# Nanobody replacements against a DUF433 domain-containing protein

The surface this nanobody covers combines short helical stretches with their neighbouring loops, mixing tyrosines with acidic side chains. It belongs to a DUF433 domain-containing protein from the Bacteroidota/Chlorobiota group.

Target sequence: MINDYIEVNPRKLGGTPVFRETRIPVYVLFDYLEEGYTVEAFLDQYDIDPDLVYGFMRALRGTFVTEEEIQA

Starting nanobody: QVQLVESGGGLVQAGGSLKVSCAASGRDSDRYILAWFRQAPGKEREFVSGITLPGRAHYADSVKGRFTISRDNTKNTVSLQMDSLKPEDTAVYYCAAGRPPGPYLDEPSDVDYWGQGTQVTVSS

Folding the sequences together gives this model.
């Protein structure tokens, strides 16, 4: 689930979602992707467990996959 | 491995402008976030400005609106345009490279490589 990889705390960064156990906002990943950089380029520049980022991406993808497609 | 070389420091009158630049070189030097720190005599090294690879900039409150950071990823260089300079801006300016656990490289303890520094002196 997405909540396994990110956290939201209203008292932390105004409630901006961050990767768990970091202060790295989830939007920073998308700053990189929007400018045409890879996930690997993002992972090279931050002190973050790659499994958090790949797990987040897998969970996010899962929110757009229908039950019919999952069971195929 | 990563080498940082600052340039562009000097003496300038209060209210004037100066641009400092930093060239990053060495193996994998393009894989680090770059930032500027400064250290005045008798003070600790403090964050000034940082910029991410995609171009998102961050500034210390004391320099917002006066300083502008920019990055040329083709040359792997970062520059800091300093306008409306004050005597309080007098310091050695250090280029820094690191991989922070937050959105910006704004803590000295997160810095992996430091440059030699360039002196900026602002006279009254």
């Amino acid at each position: 689930m997405i909540n396994d990889y990110i956290e939201v705390n209203p008292r932390k960064l105004g409630g901006t979602p961050v990767f768990r156990e970091t202060r790295i906002p989830v939007y920073v990943l998308f700053d990189y992707l929007e400018e045409g950089y890879t996930v690997e380029a993002f992972l090279d520049q931050y002190d973050i467990d790659p499994d958090l980022v790949y797990g987040f991406m897998r969970a996010l993808r899962g929110t757009f996959v229908t039950e019919e497609e999952i069971q195929a | 491995q990563v080498q940082l070389v600052e340039s562009g420091g000097g003496l300038v009158q209060a209210g004037g402008s100066l641009k400092v630049s930093c060239a990053a070189s060495g193996r994998d030097s393009d894989r680090y976030i770059l930032a500027w720190f400064r250290q005045a005599p008798g003070k600790e090294r403090e964050f000034v400005s940082g910029i991410t690879l995609p171009g998102r900039a961050h500034y210390a409150d004391s320099v917002k609106g006066r300083f502008t950071i920019s990055r040329d990823n083709t040359k792997n260089t970062v520059s800091l345009q300093m306008d409306s300079l004050k005597p309080e801006d007098t310091a050695v300016y250090y280029c820094a490279a690191g991989r922070p656990p937050g959105p910006y490289l704004d803590e000295p303890s997160d810095v992996d490589y430091w440059g030699q520094g360039t002196q900026v002196t602002v006279s009254s």

Numbering is sequential along each chain, not an antibody scheme. Every structure and binding effect here, however plausible, is computed rather than measured.

At the start, the binder's CDR1 lies along target D44, Q45 and Y46. CDR2 covers target Y27, D31, Y32, E35 and Y37, while CDR3 reaches from target R23 and P25 across to D44 through D47. Each variant is compared with the baseline, the best design up to that point.

## D30G, I33L and G102P

Together, D30G and I33L in CDR1 and G102P in CDR3 give a large predicted loss. In the baseline, binder I33 rests against target Q45 and Y46, while binder D30 and G102 only graze the target. The variant has no reliable binding pose, and the damage cannot be assigned to any one replacement.

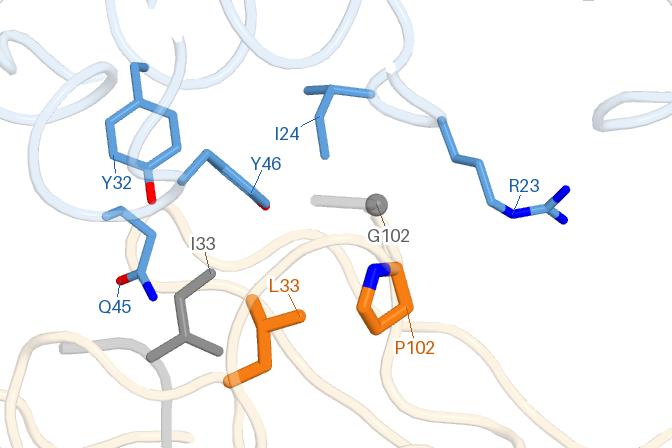
I33L and G102P near target R23, I24, Y32, Q45 and Y46, with old side chains gray, new ones orange and target residues blue. Each close-up shows one of several predicted models, with close polar atoms joined by dashes; the text counts only contacts that most of the models share.

## P103H

The predicted effect of P103H in CDR3 is positive. The proline lies against target R23 and P25, and its backbone hydrogen-bonds to target Y46. Histidine keeps the P25 and Y46 contacts, extends to target Y27 and V28, and forms a backbone-to-backbone hydrogen bond with target R23.

Its ring plausibly covers more of this largely nonpolar patch, and unlike proline it has a backbone NH to donate. Neighbours adjust too, with binder R99 gaining a bond to the backbone of target L43. P103H enters the baseline.

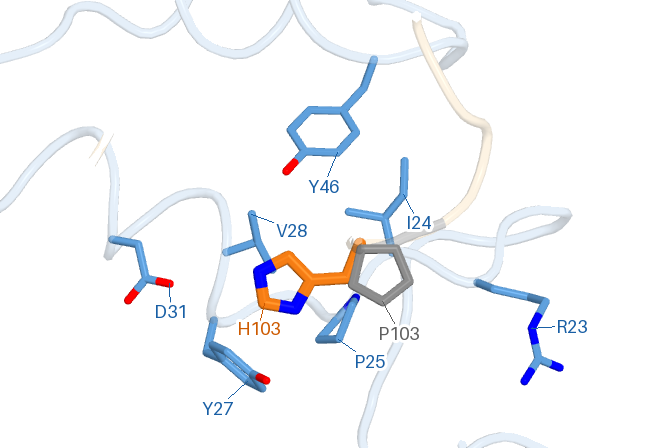
P103H among target R23, P25, Y27, V28 and Y46.

## P54H

P54H in CDR2 brings a large predicted loss. Binder P54 nestles against target D31, Y32 and E35, whereas the histidine variant cannot be placed with confidence. Proline's compact ring and restricted backbone may both be needed to seat this loop against the helix.

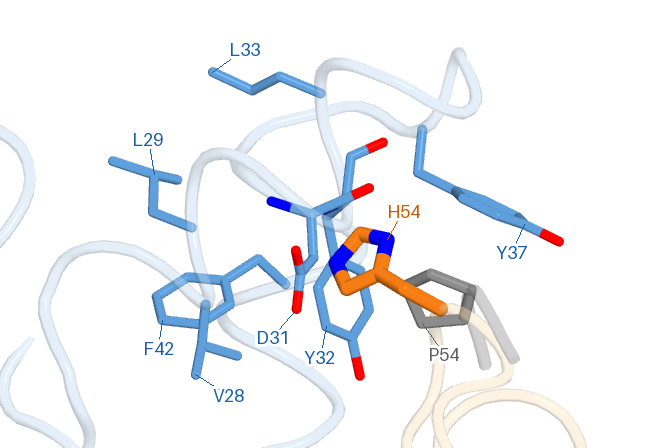
P54H laid onto the earlier design's pose, near target D31, Y32 and Y37.

## P100A

With P100A in CDR3, the predicted effect is negative. Alanine preserves the proline's contact with target Y46 and backbone bond to target D47, and even adds a backbone bond to target Q45. Its neighbours give ground, however: binder R99 leaves target Y46, and binder P101 loses its backbone bond to target R23. Despite new contacts in CDR1 and CDR2, this suggests that proline holds CDR3 in a useful shape.

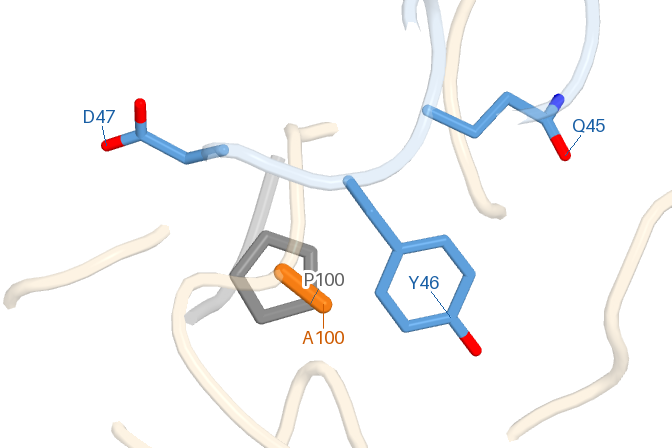
P100A beside target Q45, Y46 and D47.

## P100G

P100G produces a large predicted loss. Glycine gives up both the packing against target Y46 and the bond to target D47, leaving only a faint touch on target Q45. Contacts also shift across the other loops. The order of proline, then alanine, then glycine fits a position that benefits from rigidity and some nonpolar surface.

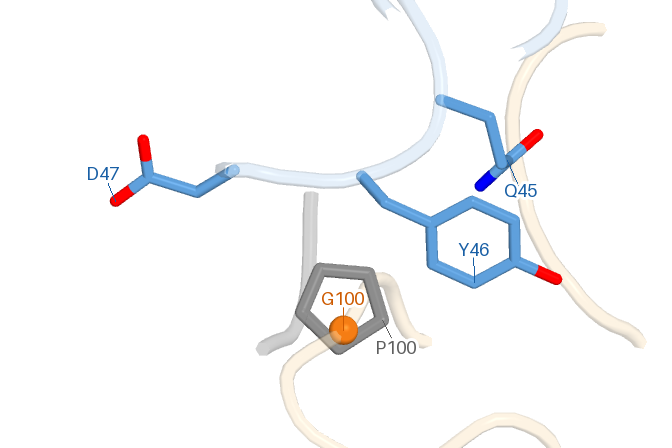
P100G with target Q45, Y46 and D47.

## P54G, R56Y and H103P

Combining P54G and R56Y in CDR2 with H103P in CDR3 gives a strongly negative predicted effect. No dependable pose remains. The variant removes the proline against target Y32, the arginine that forms a salt bridge with target D31, and the histidine that reaches target Y27 and V28. Their separate costs are unresolved, though H103P undoes an earlier gain.

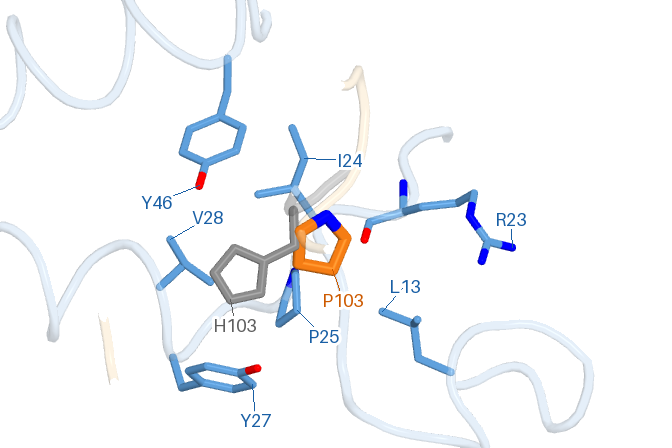
H103P near target R23, P25, Y27, V28 and Y46.

## R99L

A large predicted loss follows R99L in CDR3. Binder R99 hydrogen-bonds to the backbones of target L43, D44 and D47 and lies along target D44, Q45 and Y46. With leucine, the binder has no credible placement. A shorter, uncharged side chain cannot donate hydrogen bonds to backbone carbonyls, which probably matters at this acidic edge.

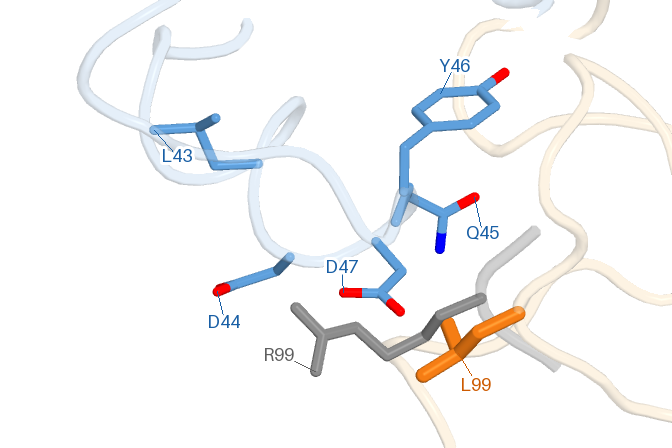
R99L beside target L43, D44, Q45, Y46 and D47.

## R56M

R56M in CDR2 leaves predicted binding about the same. The arginine's salt bridge with target D31 and contact with target Y27 give way to simple packing of methionine against D31, and some CDR3 contacts drop away. The salt bridge therefore appears dispensable here. The baseline keeps R56.

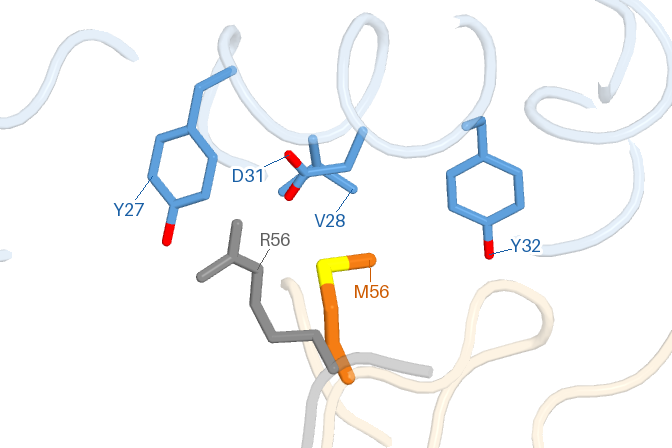
R56M near target Y27, V28, D31 and Y32.

## R31Y, P54M and P101I

The predicted effect of R31Y, P54M and P101I, one in each CDR, is strongly negative. In the baseline, binder R31 forms a salt bridge with target D44, binder P54 meets the helix around target Y32, and binder P101 touches target D47 while bonding to the backbone of target R23. The variant yields no trustworthy pose. Losing the charge or either proline could be responsible.

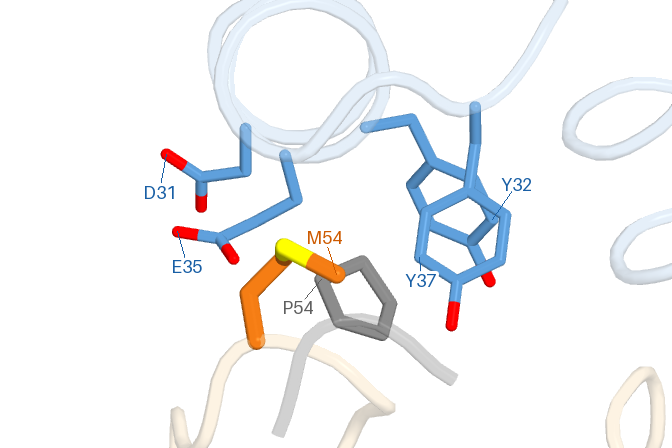
P54M against target D31, Y32, E35 and Y37.

## P54N

On its own, P54N causes a large predicted loss. The proline's fit against target D31, Y32 and E35 is replaced by an uncertain pose. Since asparagine is smaller than histidine and fares similarly, bulk alone is an unlikely explanation, and proline's particular shape seems to matter.

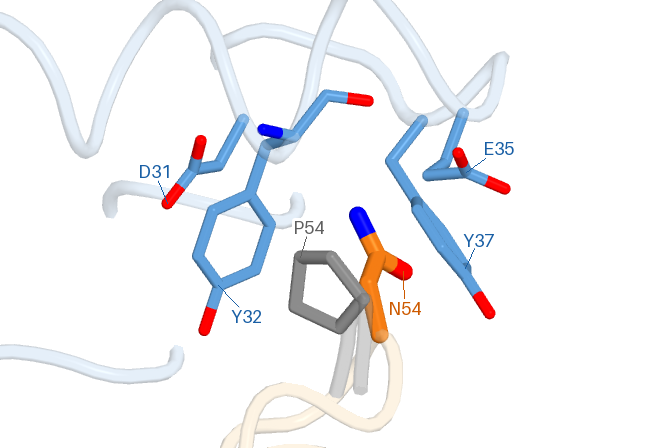
P54N laid onto the earlier design's pose, near target D31, Y32, E35 and Y37.

## I33M

I33M in CDR1 gives a predicted gain. Isoleucine touches target Q45 and Y46, while methionine touches only Y46, and binder H103 loses its backbone bond to target R23. These contacts do not explain the improvement, although a flexible, unbranched side chain may settle more easily against the tyrosine ring. I33M is carried forward alongside P103H.

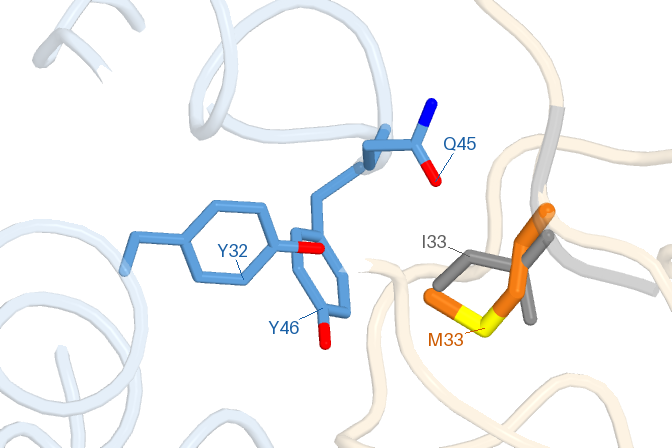
I33M near target Y32, Q45 and Y46.

## R56S

For R56S, the predicted effect is strongly negative. The arginine's salt bridge with target D31 is its only steady contact in this baseline, and the serine variant lacks a convincing pose. Methionine was tolerated without that bridge, so lost charge alone does not account for the result.

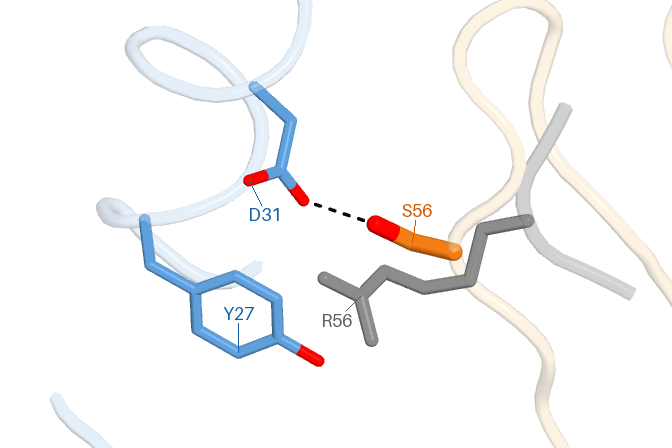
R56S with target Y27 and D31.

## G102Y

G102Y in CDR3 results in a large predicted loss. Glycine skims target R23, I24 and Y46, and the much larger tyrosine still only skims I24 and Y46. Elsewhere, binder R31 loses packing against target D44 and binder L53 leaves target Y37, while binder R99 gains a salt bridge with D44. The rigid ring may shift the binder without finding useful packing of its own.

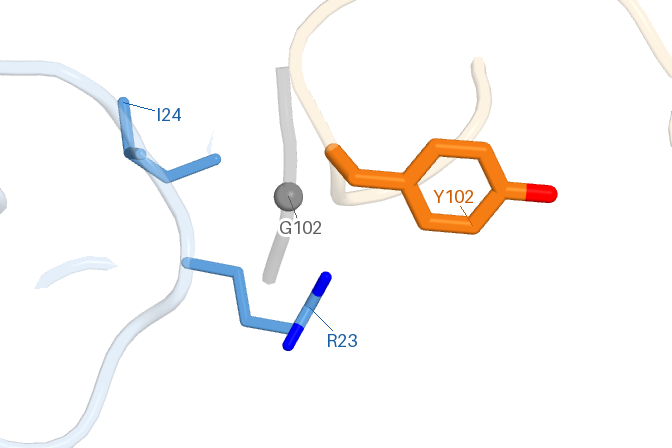
G102Y beside target R23 and I24.

## Y32W

Replacing binder Y32 in CDR1 to give Y32W has an essentially neutral predicted effect. Both rings make only glancing contact with target Q45, so the extra aromatic surface seems to go unused. Tyrosine stays in the baseline.

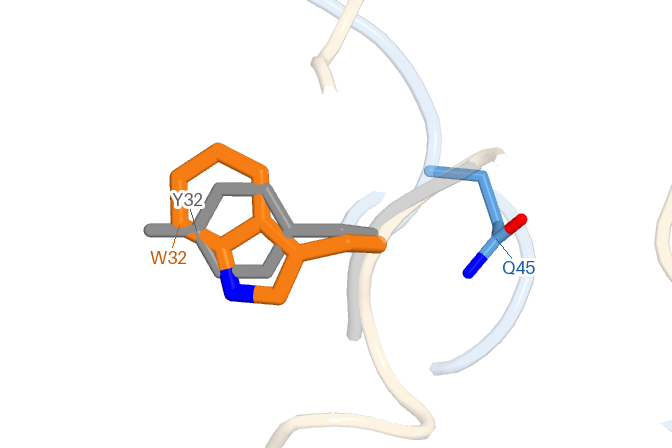
Binder replacement Y32W near target Q45.

## G102R

Predicted binding is about unchanged by G102R. Arginine rests against target R23, which glycine only brushes, but the closer contact brings no clear benefit. Unlike tyrosine, this long side chain may be flexible enough to avoid disturbing the interface. The replacement is not retained.

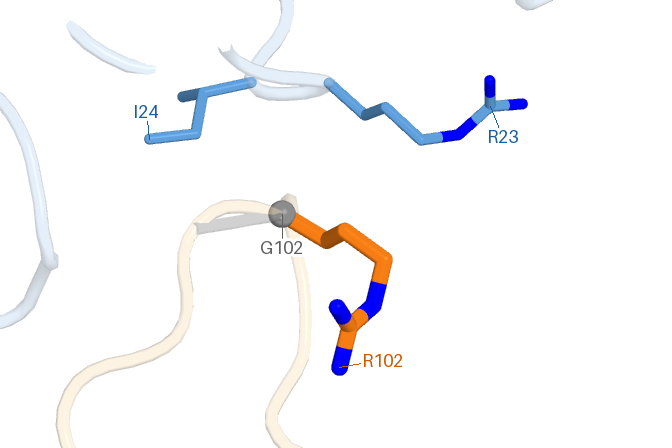
G102R beside target R23 and I24.

## T52D

T52D in CDR2 leads to a large predicted loss. Binder T52 has only marginal contact with target Y32 and Y46, yet aspartate leaves the pose undetermined. A negative charge may be costly beside these rings on an already acidic face, or the threonine may support the loop's shape.

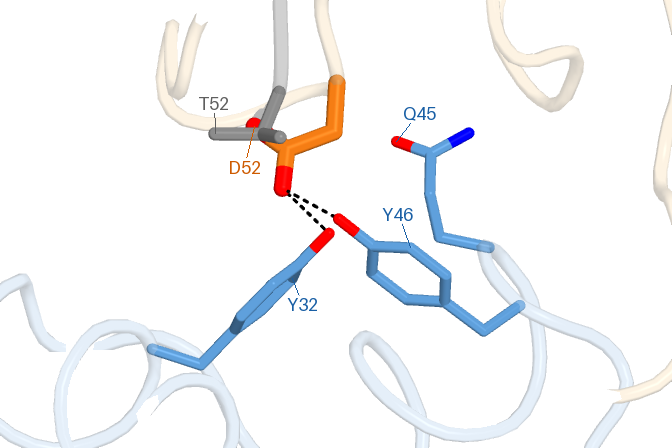
T52D near target Y32, Q45 and Y46.

## R56G, R99K and G102S

R56G in CDR2, with R99K and G102S in CDR3, yields a predicted gain. Binder G56 has no lasting target contact, so the salt bridge with target D31 disappears. Binder K99 loses the arginine's bond to target L43 but keeps those to the backbones of target D44 and D47, along with packing against target Q45 and Y46. Binder S102, like glycine, only grazes target R23, I24 and Y46.

Lysine preserves the long, positive side chain that leucine lacks, but the contacts do not explain the gain, and no replacement can be credited alone. All three enter the baseline.

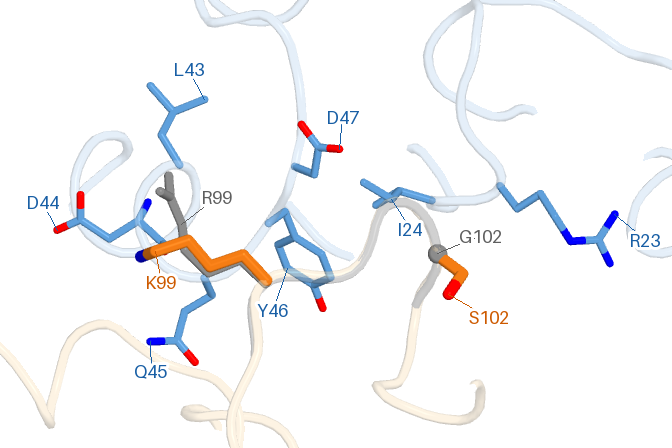
R99K and G102S with target R23, I24, L43, D44, Q45, Y46 and D47.

## The resulting design

The best design carries I33M, R56G, R99K, G102S and P103H. It shows a large predicted gain over the start, with a confidently modelled interface.

Final nanobody: QVQLVESGGGLVQAGGSLKVSCAASGRDSDRYMLAWFRQAPGKEREFVSGITLPGGAHYADSVKGRFTISRDNTKNTVSLQMDSLKPEDTAVYYCAAGKPPSHYLDEPSDVDYWGQGTQVTVSS

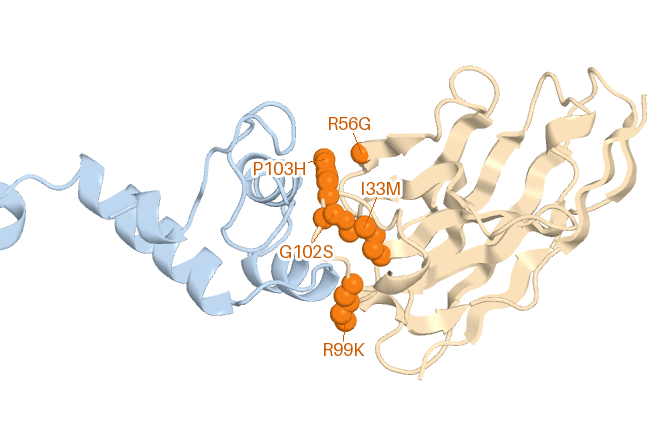
The whole final complex, with the target pale blue, the binder pale orange and side chains that differ from the start as orange spheres.

## What this target wants from a binder

The predictions favor a binder built around target D44 through D47. That means a long, positive hydrogen-bond donor at binder position 99, proline at 100, and methionine over isoleucine at 33 against target Y46. Histidine at binder 103 extends coverage to target P25, Y27 and V28, while proline at binder 54 suits the helix bearing target D31, Y32 and E35.

Binder R31, L53, N73 and P101 also carry the modelled interface, through the salt bridge to target D44 and contacts with target Y37 and R23. None is tested alone, so their requirements are less certain.

On the binder, the predictions argue against replacing P54 or P100, and against leucine at 99, aspartate at 52 and tyrosine at 102. Position 56 can do without its salt bridge, but serine there is unfavorable and glycine is supported only in combination. Larger side chains at the edge, such as W32 or R102, offer no predicted advantage.